# Designing a minibinder for ribosomal protein S18-alanine N-acetyltransferase

The target was ribosomal protein S18-alanine N-acetyltransferase from Lactobacillales, possibly a single domain of it.

Target sequence: MKKSLVADLTLDKQSIALPDGQSIFFVVQDTTVIHQMVDIEYRAYHQVVSWTARDFLYDMTQNPNTYYIQAFLGEELVGFIGCRRDRTDVHISNFVVNPDYQSIGIGTALLDRAIDCAKQLDRNAMTLEVRASNHGAQRFYQRFGFYESDTKENYYSDNDEDAFEMRLAPLINVEQIEIVEGV

Starting binder: SEEEEFISQVLTAQGPELEDAEELVEAILEGLEESPDTPDEVLFKEAAKVSGNKKLKNLAGALAAMGFKSKEEARAFLEVFLQVIRQRQQ

Here is the predicted structure of the unmutated complex.
Amino acid sequence: MKKSLVADLTLDKQSIALPDGQSIFFVVQDTTVIHQMVDIEYRAYHQVVSWTARDFLYDMTQNPNTYYIQAFLGEELVGFIGCRRDRTDVHISNFVVNPDYQSIGIGTALLDRAIDCAKQLDRNAMTLEVRASNHGAQRFYQRFGFYESDTKENYYSDNDEDAFEMRLAPLINVEQIEIVEGV
Amino acid sequence: SEEEEFISQVLTAQGPELEDAEELVEAILEGLEESPDTPDEVLFKEAAKVSGNKKLKNLAGALAAMGFKSKEEARAFLEVFLQVIRQRQQ
């Protein structure tokens, strides 16, 4: 029996403080808010590609290689990032912030935590696909050190747009460095 | 079955009181029969409004977001859902 990798992950508990005294906090894979995940994805993607609650629940409960990190303001889900582990890498499969809450650091905080989780899993790199036309997202990832590593022609089925594969490597774990030195 | 196991996981994930979940699903099933022209999403949300219960609103939201392609599909799924709820109450 395979167990979800989520049980072994820990998050930085630091929150984002808002001017009105509220805080945005982060959790690993709260399954009670699936409908909010569907809603945010629907709004962000304008109905182009939409996972259902069944898809998310299946991915969260049945896929042993996935993890999700979610951002909350009170009970409201304001963003999430979904990741899939493979042999050497972690691939970002979903990454969305509620349009009403953009530009306050939620995307940065989600990606930082996703990267940290990939390090906890001893993965060497993170990868993702981004539309060739989405220059804003490309610049966002480049600030973290992601670089364009490949082009996937006609990747997006809605308009046959190319995707750029972006890669962040190497992911260095301080514990791995310390273990090497202590040998 | 795989569908019964999935439904069991939905109930565990959403965590409602079983008696409340049973009443919600029964109300939705009634609405599907009695209101054939009403969109499924509306039926699910209206059934949940009677309760101030957050877990039931989350469950109703998840059911509305399951992507049923027809009322027949929704009914078939919810009938199994109801069966699983009743089994858990034993």

All structures here were computed, and every effect on binding is a prediction drawn from the modelled interface, not a measurement.

## The middle of helix 1

Round 1 tried Q9I, in the binder's first helix, and the variant was predicted to bind more weakly. Q9 had hydrogen-bonded to the target's T61 and Q62, which isoleucine's side chain cannot do. The variant could not be placed reliably on the target, so the starting design remained the template, the best design so far.

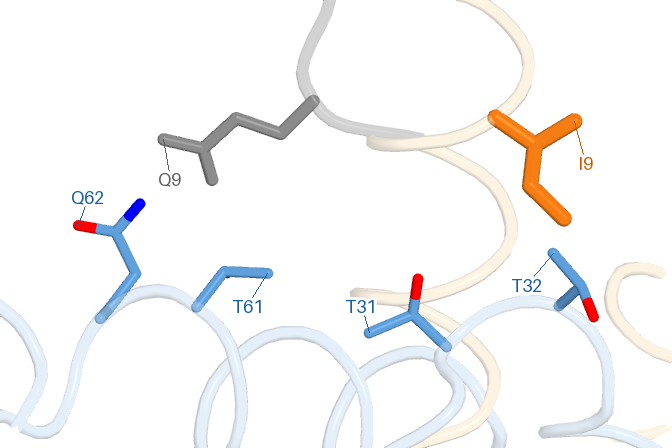
Q9I laid onto the earlier pose near T31, T32, T61 and Q62, with the old side chain gray, the new one orange and target residues blue. The close-ups each come from a single predicted structure, whose polar contacts are dashed; the text goes by what most predictions agree on, which may be fewer bonds.

Q9L, in round 2, was also predicted to impair binding. Leucine branches farther from the backbone than isoleucine but is just as unable to replace glutamine's hydrogen bonds. Its binding position was uncertain too.

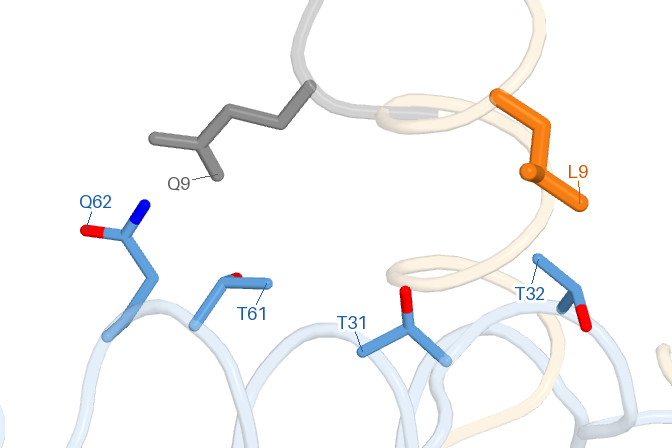
Q9L laid onto the earlier pose, with target residues T31, T32, T61 and Q62.

Round 3 moved a turn along the helix with A13H, which was expected to hurt. The alanine had only grazed the target's T31, T32 and L57. A bulky, polar ring may not have fit there, though no dependable model of the complex emerged to show it.

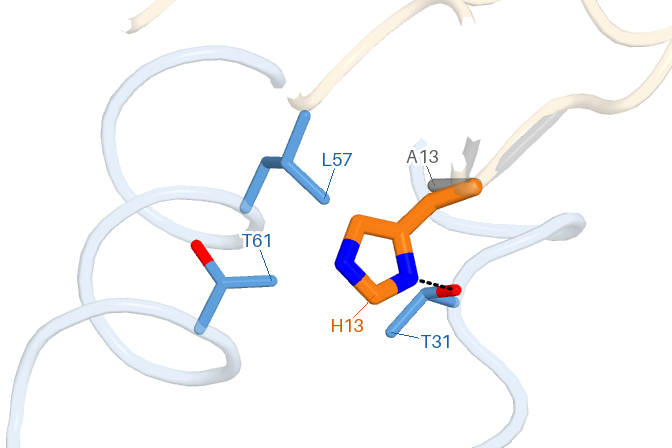
A13H with target residues T31, L57 and T61.

In round 4, Q9M was predicted to weaken binding, and it left the pose unresolved. Methionine has roughly glutamine's reach and flexibility but lacks its amide. Together, the three replacements suggested that this template relied on Q9's hydrogen bonds to target T61 and Q62.

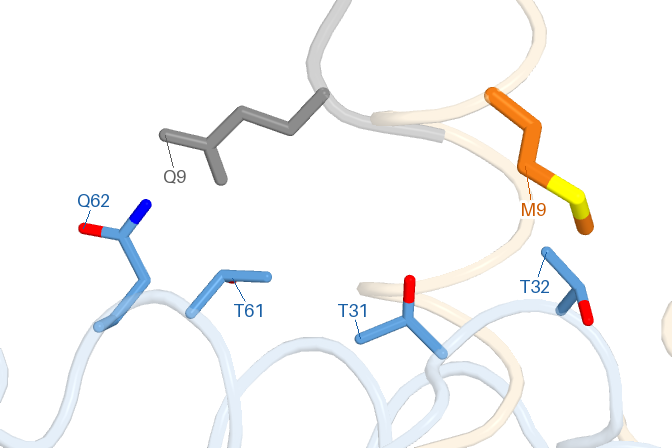
Q9M laid onto the earlier pose, with target residues T31, T32, T61 and Q62.

## Around the target's A53 and R54

Round 5 put A65R into helix 4, and the prediction was weaker binding. A65 had rested against the target's V38 while its backbone hydrogen-bonded to the backbone of target A53. Such a close approach probably left little room for arginine, although the variant's placement was too uncertain to confirm a clash.

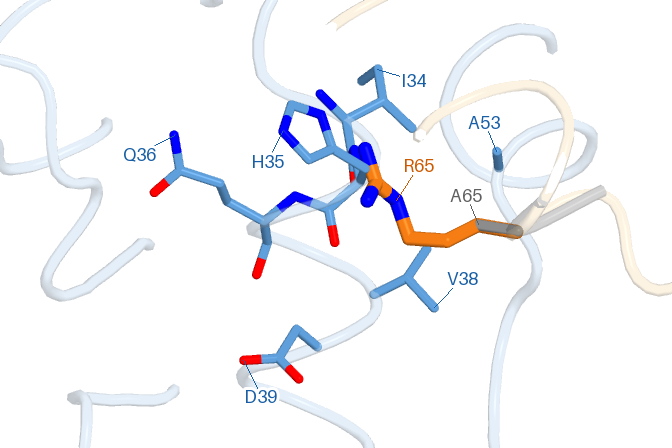
A65R laid onto the earlier pose, with target residues including H35, V38 and A53.

F6R, in helix 1, was expected to hurt in round 6. The phenylalanine had lain against the target's R54 and L57. The variant yielded no trustworthy pose, but a positive charge beside R54 was a plausible liability.

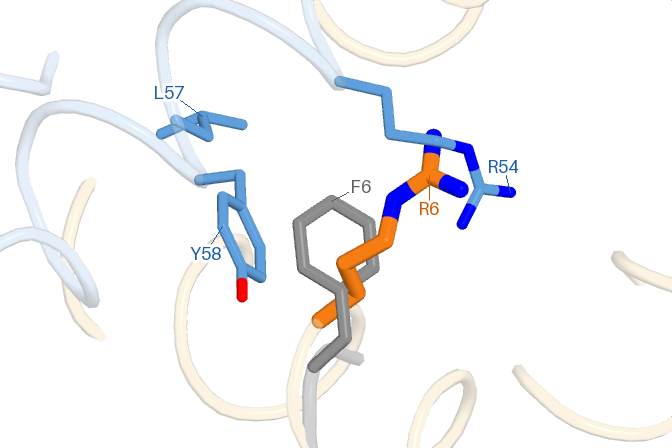
F6R with target residues R54, L57 and Y58, laid onto the earlier pose.

## The target's T31 to H35 stretch

Round 7 tried Q14F in helix 1, and the variant was predicted to bind more tightly. Q14 had touched the target's T32 and hydrogen-bonded to the backbone of T31. Phenylalanine gave up that bond, stayed against T32 and reached target L57, so the extra nonpolar contact may have outweighed the loss.

The rest of the interface shifted as well. Binder Q9 and A13 settled against target T61 and T31, respectively, while binder K54 and N58 lost their packing with target E75 and H35. The variant became the template.

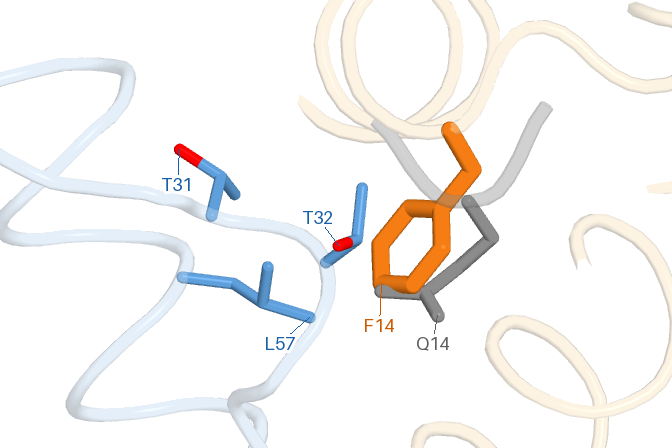
Q14F with target residues T31, T32 and L57.

G61L, in round 8, was predicted to improve binding. This helix 4 glycine had scarcely reached the target's H35, whereas leucine lay against it. The new side chain probably filled a gap, and leucine also generally suits a helix better than glycine does. The mutation was carried forward alongside Q14F.

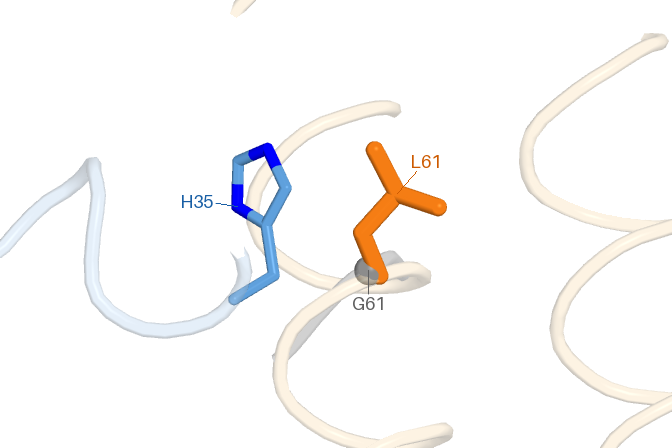
G61L with target residue H35.

## Binder residues facing R54

In round 9, M66T, in the loop after helix 4, was expected to hurt. Methionine had spanned the target's A53 and R54, but the shorter threonine kept only R54. Binder F14 picked up a contact with target T31, which apparently did not compensate. The template kept M66.

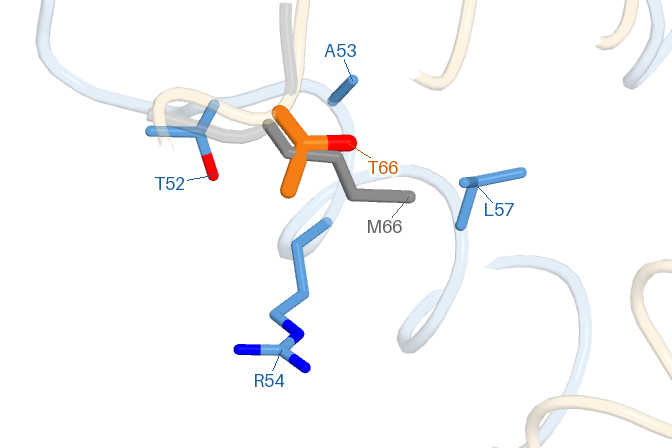
M66T with target residues T52, A53, R54 and L57.

Round 10's E3D, near the start of helix 1, was predicted to leave binding about the same. E3 had formed a salt bridge with target R54, while aspartate, one carbon shorter, made no lasting contact. The bridge therefore seemed to contribute little, and the template was unchanged.

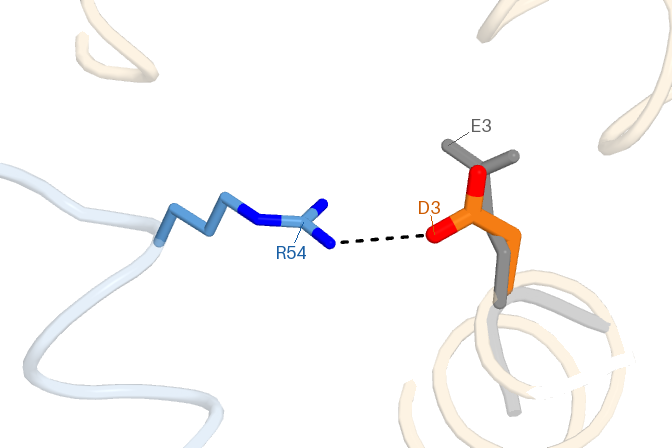
E3D with target residue R54.

## Helix 1 and the target's L57 to Q62 stretch

Round 11 returned to Q9I, now on the template carrying Q14F+G61L, and it was predicted to improve binding. In this template, Q9 simply leaned on the target's T61. Isoleucine instead nestled against target L57, Y58 and Q62. Binder F14 and A62 both gained contact with target I34, while the contacts of binder A13, F14 and F77 with target T31, L57 and R54, respectively, fell away.

The same mutation had been expected to hurt in round 1. A likely explanation was that Q9 no longer made its original hydrogen bonds, so a nonpolar replacement had less to lose. Q9I joined the template.

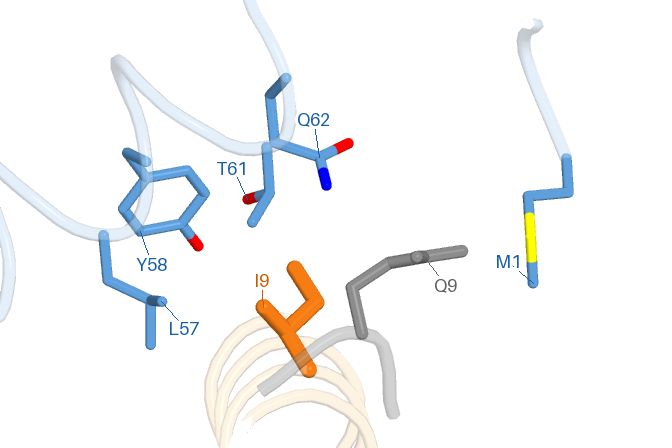
Q9I with target residues including L57, Y58, T61 and Q62.

## The outskirts of the interface

A74L, in helix 5, was predicted in round 12 to bind much more weakly. A74 had no consistent contact with the target, and the variant could not be positioned with confidence. The contacts did not explain this result, though leucine may have disturbed the binder's own fold.

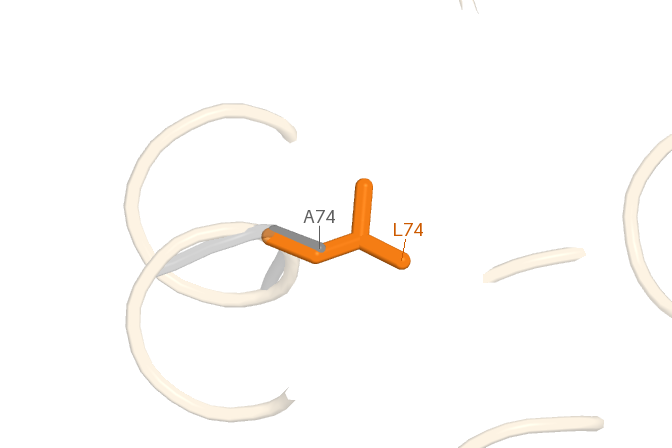
A74L laid onto the earlier pose, with no target residue close enough to draw.

Round 13 tried E2D at the beginning of helix 1, with essentially no change in predicted binding. Neither residue engaged the target steadily, and the swap preserved the charge. The template kept E2.

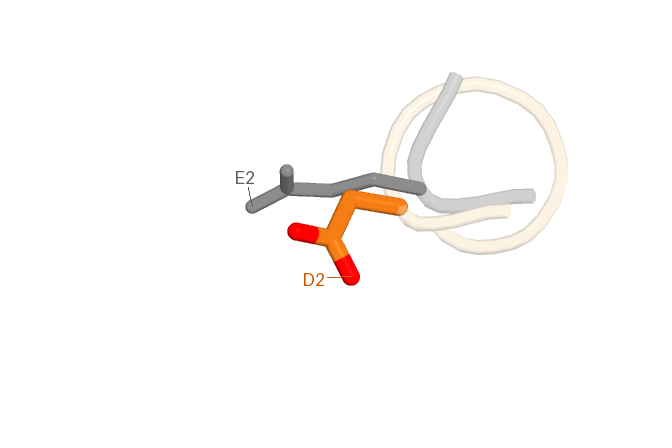
E2D, with no target residue near enough to show.

## Helix 4 at the target's H35

In round 14, L61I was expected to hurt badly. Leucine had rested on the target's H35, but the isoleucine variant had no reliable binding position. The two residues are the same size, so shape was the likely issue. Isoleucine branches next to the backbone, which may have crowded the helix or spoiled the fit to H35.

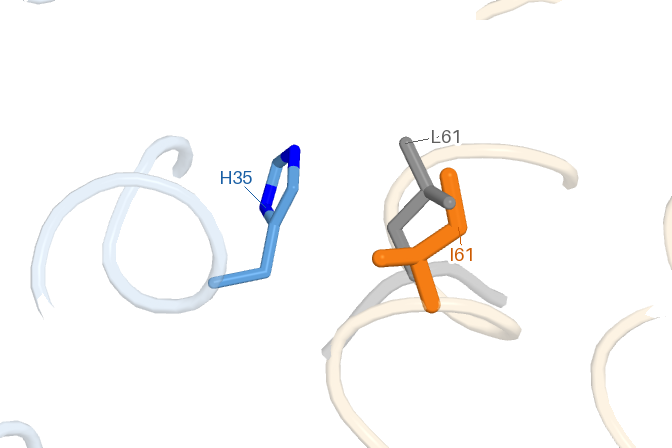
L61I with target residue H35.

## The aromatic positions of helix 1

F6Y, in round 15, was predicted to impair binding severely. Phenylalanine had contacted both R54 and L57 on the target. Tyrosine stayed against R54 and added a hydrogen bond to its backbone, but lost L57. Accommodating the hydroxyl may have pulled the ring out of place, and the new bond did not translate into tighter predicted binding.

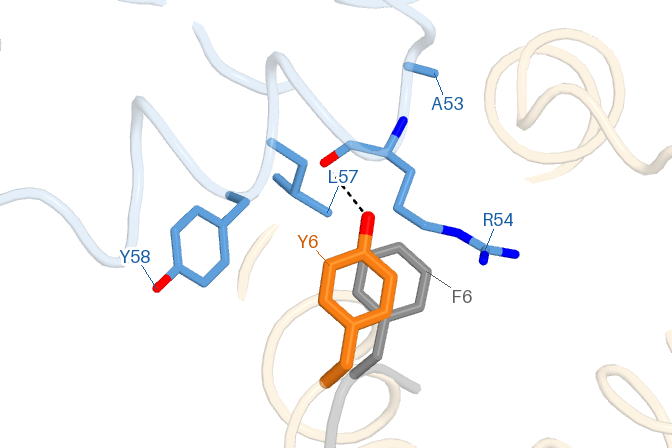
F6Y with target residues A53, R54, L57 and Y58.

Round 16 tried F6E, and predicted binding was about level with the template's. Glutamate also lost target L57, so that loss alone could not explain the tyrosine result. It stayed against target R54 and formed a salt bridge with it, which may have offset the missing ring. That reading also fit the weaker prediction for positively charged F6R. The template retained F6.

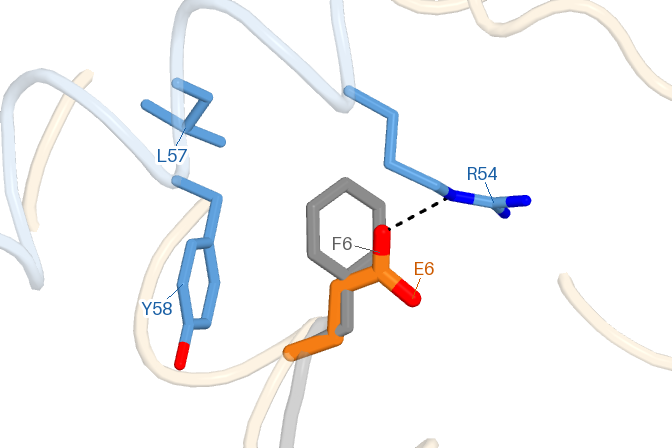
F6E with target residues R54, L57 and Y58.

With F14E in round 17, the binder was predicted to bind far more weakly. F14 had covered the target's T32 and I34, and without it the pose became uncertain. A charged carboxylate was probably a poor match for this largely nonpolar contact, and the mutation was dropped.

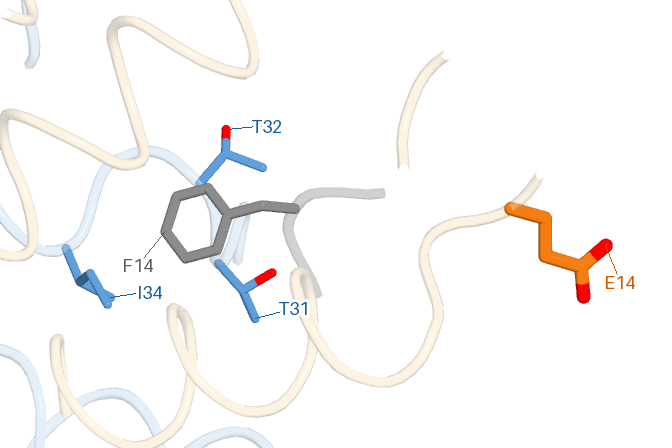
F14E laid onto the earlier pose, with target residues T31, T32 and I34.

## What this target wants

The best design carried Q9I+Q14F+G61L. It had a confidently modelled interface and was predicted to bind far more tightly than the starting binder.

Final binder: SEEEEFISIVLTAFGPELEDAEELVEAILEGLEESPDTPDEVLFKEAAKVSGNKKLKNLALALAAMGFKSKEEARAFLEVFLQVIRQRQQ

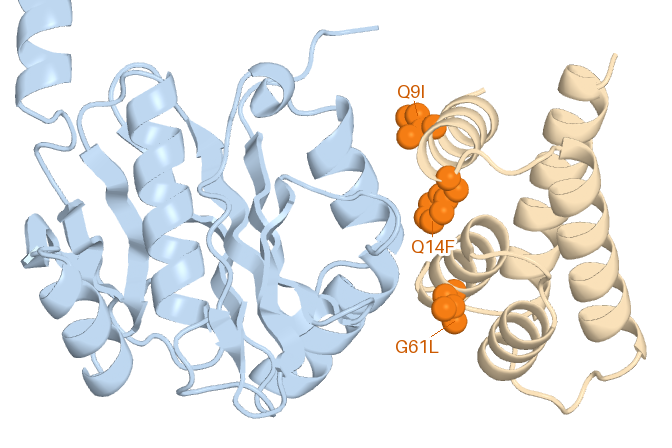
The final complex, with the target pale blue, the binder pale orange and the side chains that differ from the start as orange spheres.

The predictions favored nonpolar side chains along binder helix 1: F14 against target T32 and I34, and I9 against L57, Y58 and Q62, with the untested V10 also touching L57. Isoleucine at position 9 was favored only once F14 and L61 were present. Position 6, beside target R54, accepted either phenylalanine or glutamate.

On helix 4, the predictions favored leucine at position 61 against target H35, and a small residue at position 65, where the binder's backbone met that of target A53. In the following loop, they preferred methionine to threonine at position 66 for reaching both A53 and R54 on the target.

They argued against arginine or tyrosine at binder position 6, glutamate at 14, isoleucine at 61, and the larger residues tried at A13, A65 and A74. Overall, the predictions favored well-fitted nonpolar contact over an added hydrogen bond, with charge pairing at target R54 tolerated but offering no clear gain.